# Editing an antibody against glyoxalase domain-containing protein 5

The target was glyoxalase domain-containing protein 5, and the binder was an antibody Fv with heavy and light variable domains.

Target sequence: MIKRLDHLVLTVRDVQATCAFYTRYLQMELITFKGDRKALKFGQQKINLHQYGNEFEPKAHHPTPGSGDLCFITSEPIKLIQTRLESKGIRLEEGPVQRTGANGPILSIYFRDPDGNLLELSNEL

Starting binder: VH: QVQLVQSGAEVKKPGASVKVSCKASGYITVYDQIHWVRQAPGQGLEWMGWIYLTDGKPNYAQKVQGRVTMTADTSTSTAYMDLRSLRSDDTAVYYCARSYLYLVLSVWGQGTTVTVSS VL: DIVMTQTPLSLSVTPGQPASISCKSSQSVVDSDGYNLLYWYLQKPGQPPQLLIYEGSNRASGVPDRFSGSGSGTDFTLKISRVEAEDVGIYYCMQYLNLLGTFGQGTKVEIK

The two are predicted to dock like this:
């Protein structure tokens, strides 16, 4: 029945700031569609962006900036990512630390995006 | 749009301390850095350091370490620069400036004139 | 500390003519992702500085296209294609590698 998550939506306070953050620090691809709607593509999925207070319909009942808690799997070694992010002023909230992923154990680091969404980047172990 | 408003001019004697405030308005994120930059009369810009407005951890220029303390009050979105043991060559305009991600020193306060004279 | 050296320190320009300012760093200001962490500011008389160019070559919002930045690594240039009266002031370059900033000495630009 369900094959995969195709996309999710984040409602954000500043779409341009979110685009800059995810493209520069997470190396996601910026996509513009249906005129000027913005999305962030990675692998076989994307994150669509809604401007808080001017969301596209249909929308979540409670579109709330900062309510996201997302984990991304990467093949790049977490220690290299950590060093690179810290050199740019990103402060880790936790990690590296072992957690339980959907397909087995993972090694994770945690930090925030501009709206305070919790982001986890992980290597599968 | 973030704006920065600084405290008013100060006149101090050698050996005293001064504390300059910088209040940020608008939406503040965990990545808002407040930098301090000073400019002595007729001189260039001298970078002094920065602090995250939300977590209060400063990073100082090596030349000013030991006499300066940078702090932040997250409840009021205000950064402070406290300079101790003032000397006449600390006479300068003190600016605060905001960096956000890759936009470095993109917004500046109006400046605070500090005059140190006997 | 990374030392930033600007040349010339003073420049007198006839309105409508081009101007060029050099900024050289004592070591590379390129970060791990290949961005040049080099910035240009203008301080007009009696005003705080304002950002003109970020990361070597990108114009900040609202900056006229007569301003352009170029260069990489240790050698950077700011060009004004046609100087106008409102461009008078002191121009500074700054590097911000590893979260530690240093300014150049400044270049004063005057009209005739």
């Amino acid at each position: 029945m369900i094959k995969r998550l195709d996309h999710l939506v984040l409602t954000v306070r500043d779409v341009q700031a979110t685009c800059a953050f995810y493209t520069r620090y997470l190396q996601m691809e910026l996509i513009t569609f249906k005129g000027d709607r913005k999305a962030l593509k990675f692998g076989q999925q994307k994150i669509n962006l809604h401007q808080y207070g001017n969301e596209f319909e249909p929308k979540a009942h409670h579109p709330t900036p900062g309510s996201g808690d997302l984990c991304f799997i990467t093949s790049e070694p977490i220690k290299l990512i950590q060093t690179r992010l810290e050199s740019k002023g990103i402060r880790l909230e936790e990690g590296p630390v072992q957690r339980t992923g959907a397909n087995g154990p993972i090694l994770s680091i945690y930090f925030r995006d501009p709206d305070g969404n919790l982001l986890e980047l992980s290597n599968e172990l | 749009q973030v704006q920065l408003v600084q405290s008013g001019a100060e006149v101090k004697k050698p050996g005293a301390s001064v504390k300059v405030s910088c209040k940020a308005s608008g939406y503040i994120t965990v990545y808002d850095q407040i930098h301090w930059v000073r400019q002595a009369p007729g001189q260039g810009l001298e970078w002094m350091g920065w602090i995250y407005l939300t977590d209060g951890k400063p990073n100082y220029a090596q030349k000013v370490q030991g006499r300066v303390t940078m702090t932040a009050d997250t409840s009021t979105s205000t950064a402070y620069m406290d300079l101790r043991s003032l000397r006449s060559d600390d006479t300068a305009v003190y600016y605060c400036a905001r960096s956000y991600l890759y936009l470095v020193l993109s917004v500046w306060g109006q400046g605070t004139t500090v005059t140190v004279s006997s | 500390d990374i030392v930033m050296t600007q040349t010339p320190l003073s420049l007198s320009v006839t309105p409508g003519q081009p101007a060029s300012i050099s900024c050289k760093s004592s070591q590379s200001v390129v970060d791990s992702d290949g961005y040049n962490l080099l910035y240009w500011y203008l301080q007009k008389p009696g005003q705080p500085p304002q950002l003109l160019i970020y990361e070597g070559s990108n114009r900040a919002s609202g900056v006229p296209d007569r301003f352009s930045g170029s260069g990489s690594g240790t050698d950077f240039t700011l060009k004004i294609s046609r100087v106008e009266a409102e461009d008078v002031g002191i121009y500074y370059c700054m590097q911000y590698l590893n979260l530690l900033g240093t300014f150049g000495q400044g270049t004063k630009v005057e009209i005739k």

All structures were computed, and every verdict on binding was a prediction from a modelled interface, not a measurement. Numbering runs sequentially along each chain. Binder residues are marked heavy or light, and unmarked residues belong to the target.

The site spanned two helices, one bearing F21, R24 and Y25 and the other R84 and K88, along with R13, the loop from G89 to R91 and the stretch from R112 to G116. It mixed positive charges with hydrophobic surface and exposed backbone. The starting binder was the first incumbent, meaning the best design so far, and each round edited the incumbent and was judged against it.

## Round 1: heavy Y to N at position 31

Heavy N31 versus the incumbent gave the predicted advantage to the variant. In CDR-H1, the tyrosine had lain against F21, I90, R112 and D113 and hydrogen-bonded to the R112 backbone. Asparagine gave up that packing but bonded to the backbones of both R91 and R112, suggesting that a small amide suited this spot better than a ring. The edit was carried forward.

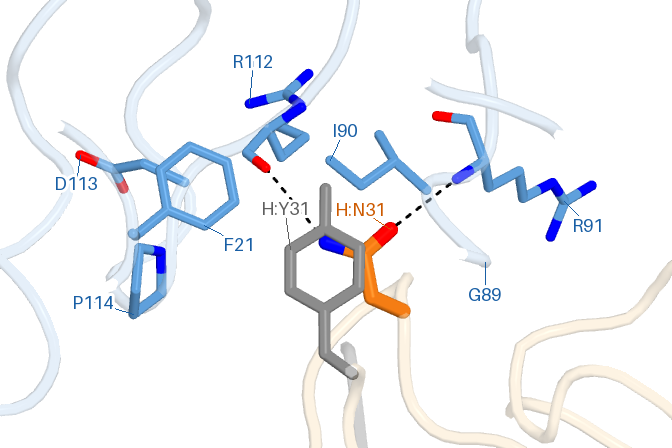
Heavy Y to N at position 31 near F21, R91 and R112, with the old side chain gray, the new one orange and target residues blue. These views use one predicted model apiece and draw its polar contacts as dashes; a bond that most other predictions lack is treated as absent in the text.

## Round 2: heavy N to E at position 31, heavy Y to F at 102, light Y to R at 35

Taking on these three edits brought a large predicted loss of binding. The incumbent had used heavy N31 for backbone bonds, heavy Y102 against A20 and R24, and light Y35 against R24. The variant could not be placed reliably, leaving its contacts unknown. An arginine near R24 may have been repelled, but no edit could be blamed individually.

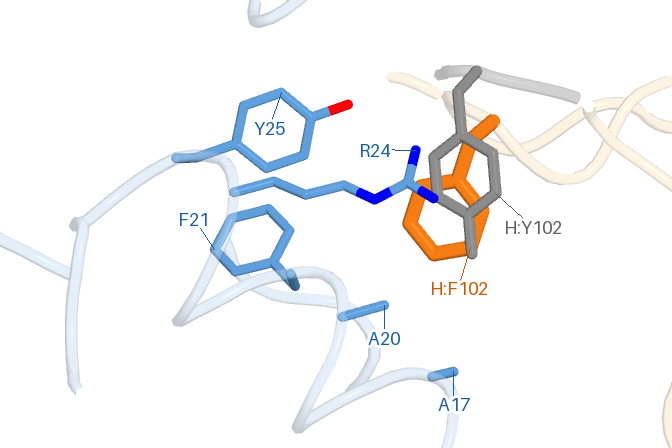
Heavy Y to F at position 102 near A20, F21 and R24.

## Round 3: heavy N to Y at position 31, heavy S to D at 106

With heavy Y31 and heavy D106, the binder was predicted to bind less tightly. Tyrosine recovered its packing around F21 and I90 but lost the R91 backbone bond. Heavy position 106, in CDR-H3, made no lasting contact in either form, so the tyrosine seemed the likelier cause.

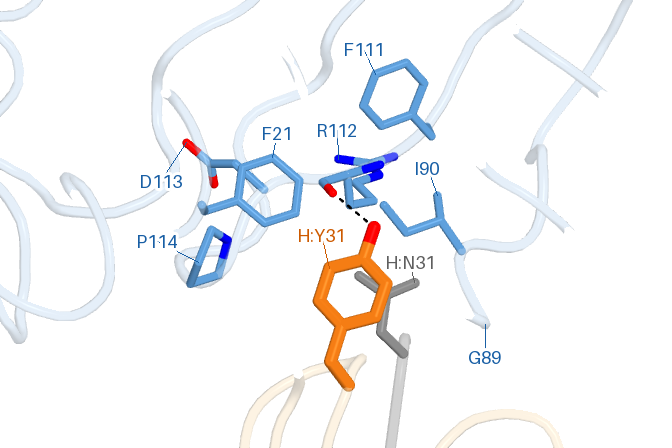
Heavy N to Y at position 31 near F21, I90 and R112.

## Round 4: heavy Y to N at position 27, light D to H at 33, light Y to K at 35

This form was expected to grip the target far less tightly. The edits replaced heavy Y27, which had bonded to R13 and the P114 and D115 backbone, and two CDR-L1 residues: light D33, salt-bridged to K88, and light Y35, resting against R24. No dependable pose emerged. Removing an acid and adding a base plausibly clashed with so positive a surface.

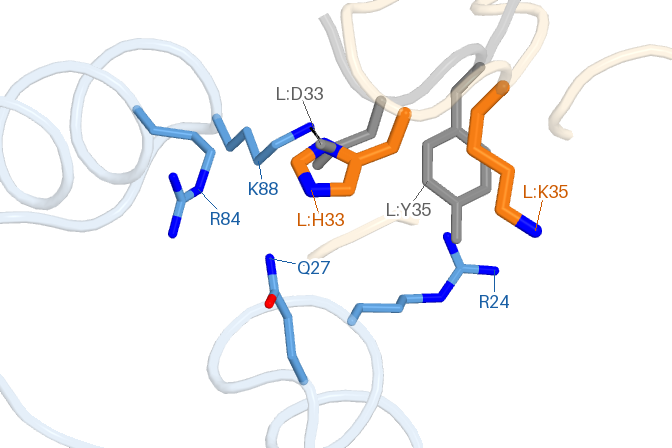
Light D to H at position 33 and light Y to K at 35 near R24, R84 and K88.

## Round 5: heavy Y to P at position 27, heavy N to Y at 31, heavy T to I at 54

These edits greatly loosened the modelled grip. Proline kept none of the contacts of heavy Y27, heavy Y31 lacked the R91 backbone bond, and heavy I54 in CDR-H2 lost threonine's hydrogen bond to R91. Several polar contacts vanished together, so their separate costs were unclear.

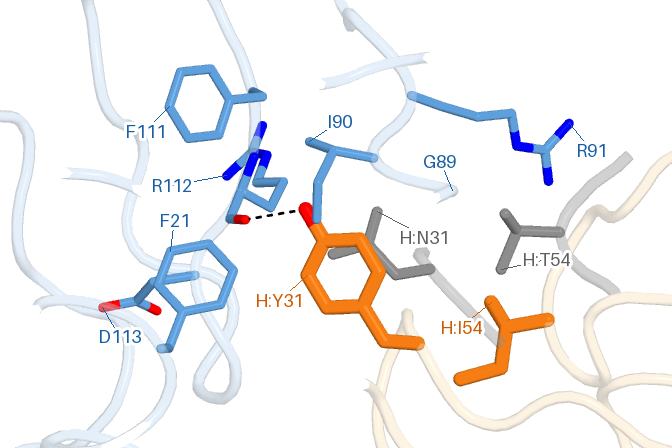
Heavy N to Y at position 31 and heavy T to I at 54 near F21, R91 and R112.

## Round 6: heavy T to S at position 29, heavy V to P at 30, heavy T to V at 54

Against the incumbent, this variant held the advantage in predicted binding. Heavy S29, like the threonine before it, only grazed the target. Heavy P30 kept valine's contact with R112 and added G116, while heavy V54 exchanged a hydrogen bond to R91 for packing against it. Proline restricts the backbone and may have steadied CDR-H1, though this round could not assign credit. All three edits were carried forward.

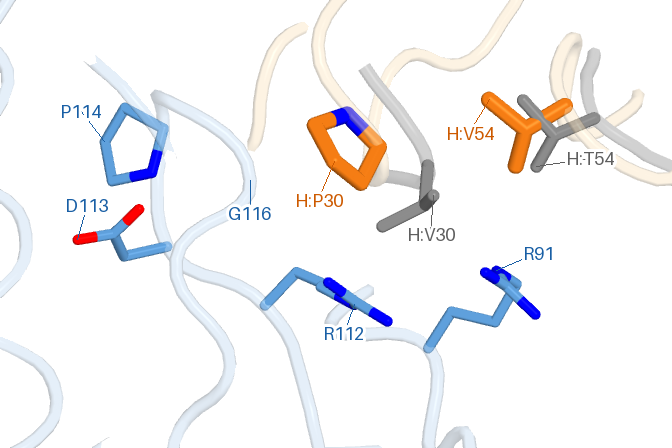
Heavy V to P at position 30 and heavy T to V at 54 near R91, R112 and G116.

## Round 7: heavy V to T at position 54

Returning to heavy T54 produced essentially no change in predicted binding. Valine had rested against R91, whereas the similarly shaped threonine only brushed it. The previous gain therefore probably owed more to the CDR-H1 edits. The incumbent kept its valine.

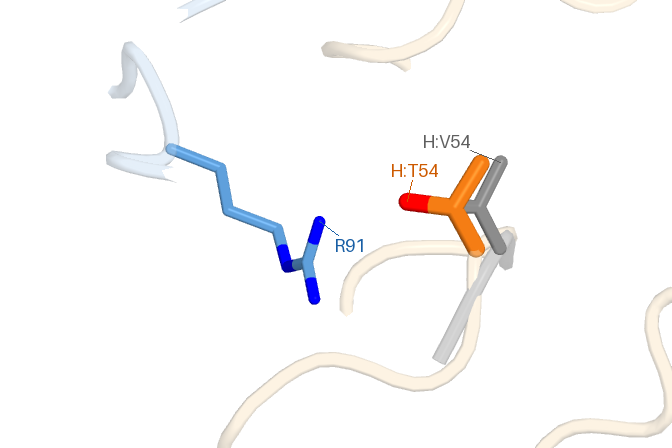
Heavy V to T at position 54 beside R91.

## Round 8: heavy P to Q at position 30, light D to W at 33, light L to N at 99

With these edits, the modelled binder bound far less tightly. Heavy Q30 bonded to R91 but left G116. Light W33 spread over Y25, R84, L85 and K88 at the expense of the K88 salt bridge. In CDR-L3, light N99 traded packing against S87 and G89 for a bond to the E86 backbone. The new contacts apparently did not repay what was lost.

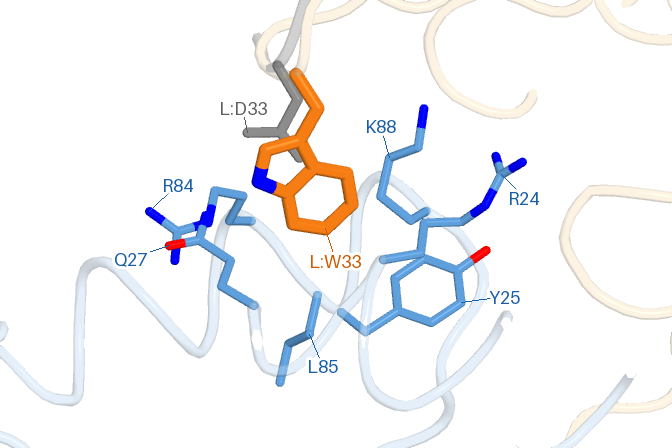
Light D to W at position 33 near Y25, R84, L85 and K88.

## Round 9: heavy S to Y at position 29, heavy Y to M at 102

The form with heavy Y29 and heavy M102 was predicted to grip about as tightly. The new tyrosine settled against P114, which serine had only skimmed, while methionine kept the R24 contact and lost A20. Either both positions were tolerant or the effects cancelled. Neither edit was kept.

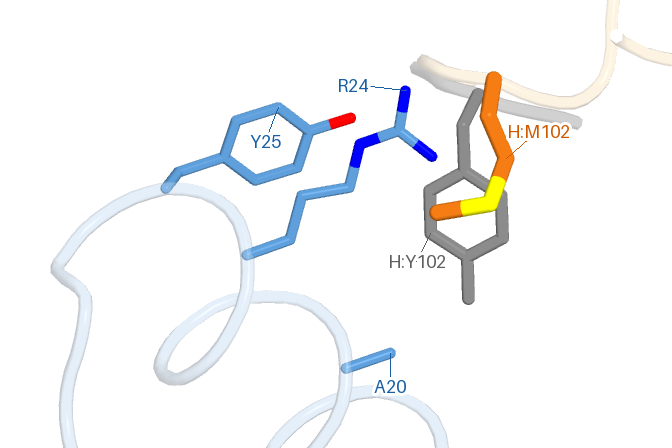
Heavy Y to M at position 102 near A20, R24 and Y25.

## Round 10: heavy Y to W at position 27, light D to Q at 31

These edits left the computed grip about as it was. Tryptophan preserved the packing against R13 and D115 and the P114 backbone bond, though not the bond to D115. Light Q31 lay against K88 without the former salt bridge, perhaps tolerably because light D33 still supplied one. The incumbent stayed.

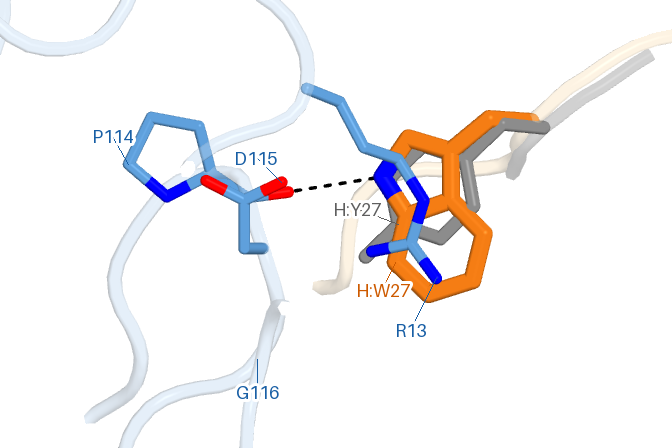
Heavy Y to W at position 27 near R13, P114 and D115.

## Round 11: heavy Y to E at position 27

Heavy E27 versus the incumbent gave the predicted advantage to the incumbent. Although an acid might seem a natural partner for R13, glutamate made no stable contact, forfeiting tyrosine's packing and backbone bonds. Together with the tolerated tryptophan, this suggested a need for a large aromatic side chain.

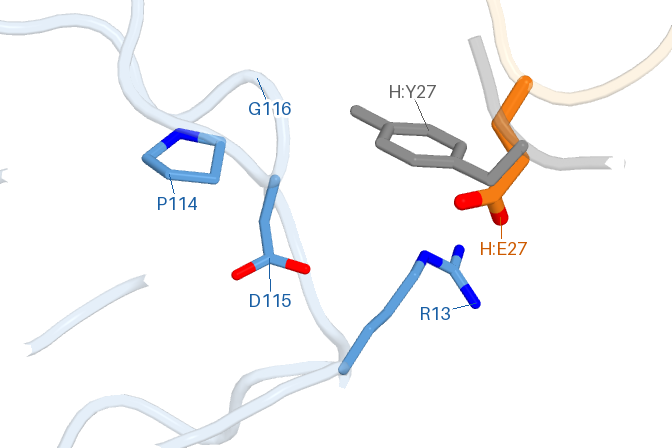
Heavy Y to E at position 27 near R13, P114 and D115.

## Round 12: heavy S to F at position 29, heavy Y to W at 52, heavy L to I at 53

Taking on these edits made little difference to predicted binding. Heavy F29 met P114 more fully than serine had. Heavy W52 lost tyrosine's bond to the G89 backbone but added I90 to its packing against G89 and R91, possibly an even trade. Heavy position 53 had no persistent contact either way. The incumbent stayed.

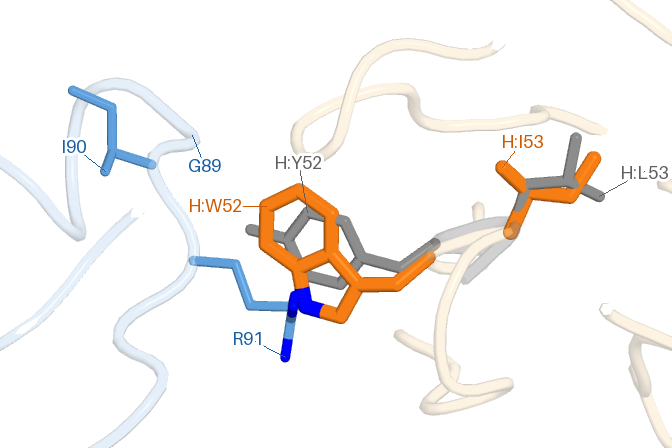
Heavy Y to W at position 52 and heavy L to I at 53 near G89, I90 and R91.

## Round 13: heavy N to Y at position 31

With heavy Y31 alone, the binder was predicted to bind far less tightly. The ring again covered F21, I90, R112 and D113 and gave up the R91 backbone bond. Heavy P30 also lost G116, and heavy V54 lost R91. This isolated edit suggested that the amide's bonding and compact fit outweighed the ring's broader packing.

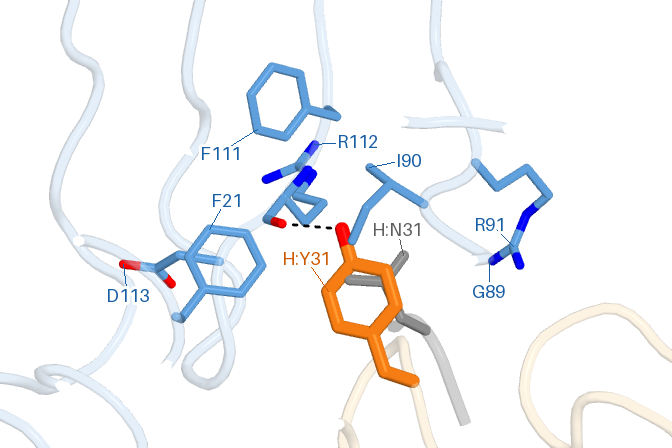
Heavy N to Y at position 31 near I90, R91 and R112.

## Round 14: heavy P to Q at position 30, heavy Y to Q at 102, light D to Q at 33

The triple-glutamine form was expected to grip less tightly. Heavy Q30 exchanged G116 for a bond to R91, and heavy Q102 exchanged A20 for a bond to Y25. Light Q33 touched R84 and K88 but, being neutral, formed no salt bridge. The added hydrogen bonds seemingly could not offset the losses.

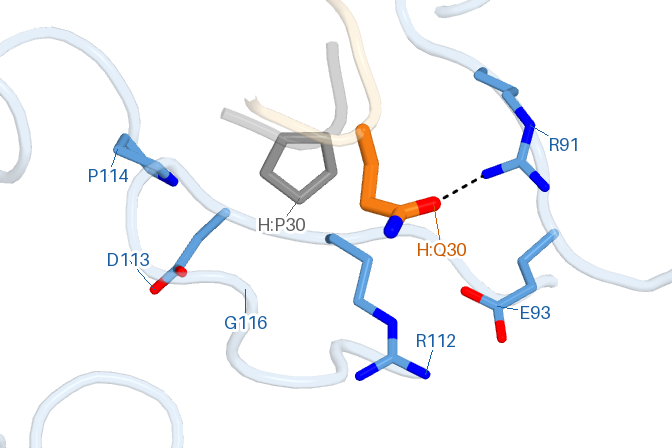
Heavy P to Q at position 30 near R91, R112 and G116.

## Round 15: heavy P to I at position 30

Introducing heavy I30 greatly loosened the predicted grip. Isoleucine lay against R91 and R112 instead of R112 and G116, and heavy V54 lost its own contact with R91. Hydrophobicity alone was evidently insufficient, and proline's compact shape or backbone constraint probably mattered.

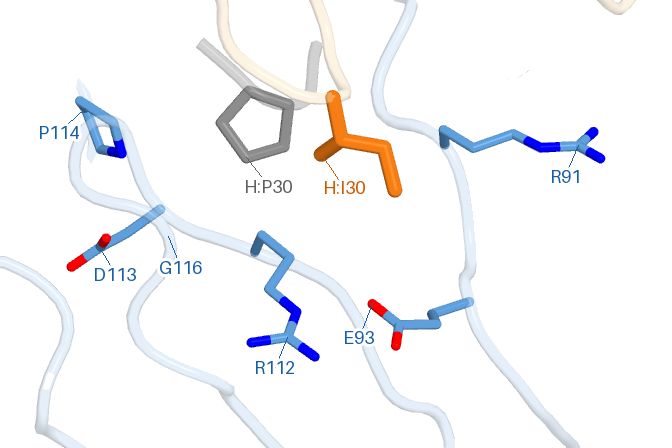
Heavy P to I at position 30 near R91, R112 and G116.

## Round 16: heavy Y to K at position 100, light N to E at 36

Against the incumbent, the predicted advantage went to this variant. Heavy Y100 in CDR-H3 had touched P114, whereas lysine made no stable contact, and light position 36 made none before or after. Elsewhere, heavy S29 gained packing against P114, heavy N31 against I90 and heavy L101 against G89. The loops may have settled closer, but the edited residues' own contacts did not explain the gain. Both edits were carried forward.

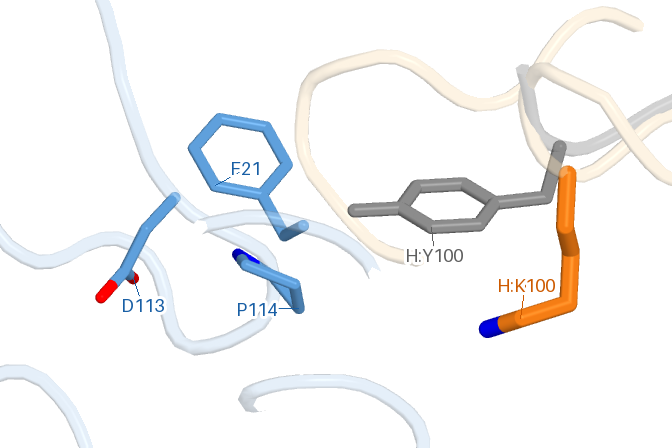
Heavy Y to K at position 100 near F21, D113 and P114.

## Round 17: heavy P to V at position 30, heavy N to Y at 31, heavy S to D at 106

Taking on these edits brought a large predicted loss of binding. Heavy V30 engaged P114 in place of R112 and G116, heavy Y31 again traded the R91 backbone bond for packing, and heavy position 106 still had no lasting contact. Heavy Y27 and heavy S29 also lost backbone bonds, consistent with a disturbed CDR-H1.

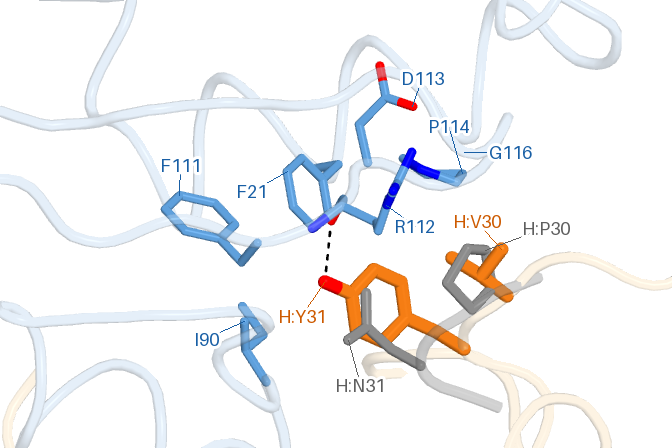
Heavy N to Y at position 31 and heavy P to V at 30 near F21, R112 and P114.

## The final design

The round 16 incumbent was the best overall, with far better predicted binding than the start. Its new residues were heavy S29, P30, N31, V54 and K100, plus light E36.

Final binder: VH: QVQLVQSGAEVKKPGASVKVSCKASGYISPNDQIHWVRQAPGQGLEWMGWIYLVDGKPNYAQKVQGRVTMTADTSTSTAYMDLRSLRSDDTAVYYCARSKLYLVLSVWGQGTTVTVSS VL: DIVMTQTPLSLSVTPGQPASISCKSSQSVVDSDGYELLYWYLQKPGQPPQLLIYEGSNRASGVPDRFSGSGSGTDFTLKISRVEAEDVGIYYCMQYLNLLGTFGQGTKVEIK

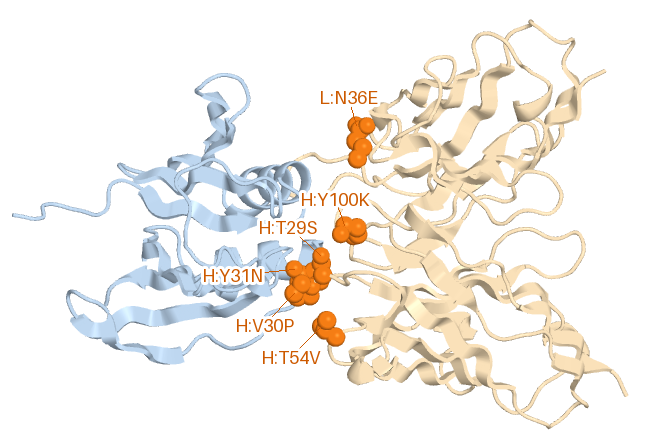
The whole final complex, with the target pale blue, the binder pale orange and side chains that differ from the start as orange spheres.

## What this target wants from a binder

The predictions favored a CDR-H1 fitted closely to the target's backbone. Single edits gave the clearest support for an aromatic at heavy position 27 against R13 and D115, proline at heavy 30 against R112 and G116, and asparagine at heavy 31 bridging the R91 and R112 backbones.

Around that loop, the favored design paired acids with the target's bases: heavy D55 with R91, light D31 and light D33 with K88, and light E55 with R24. Heavy L101 covered F21, Y25 and I90, heavy Y102 and light Y35 lay against R24, and heavy Y52 and light L99 met the surface around G89. None of these was edited alone, so their individual worth remained uncertain. Heavy positions 29 and 54 appeared tolerant, while heavy K100 and light E36 were supported only as a pair.

The predictions disfavored glutamate at heavy 27, isoleucine at heavy 30 and tyrosine at heavy 31, as well as every combination that removed the acid at light 33 or put a base at light 35. They favored keeping well-placed backbone bonds and charge pairing over simply adding bulk.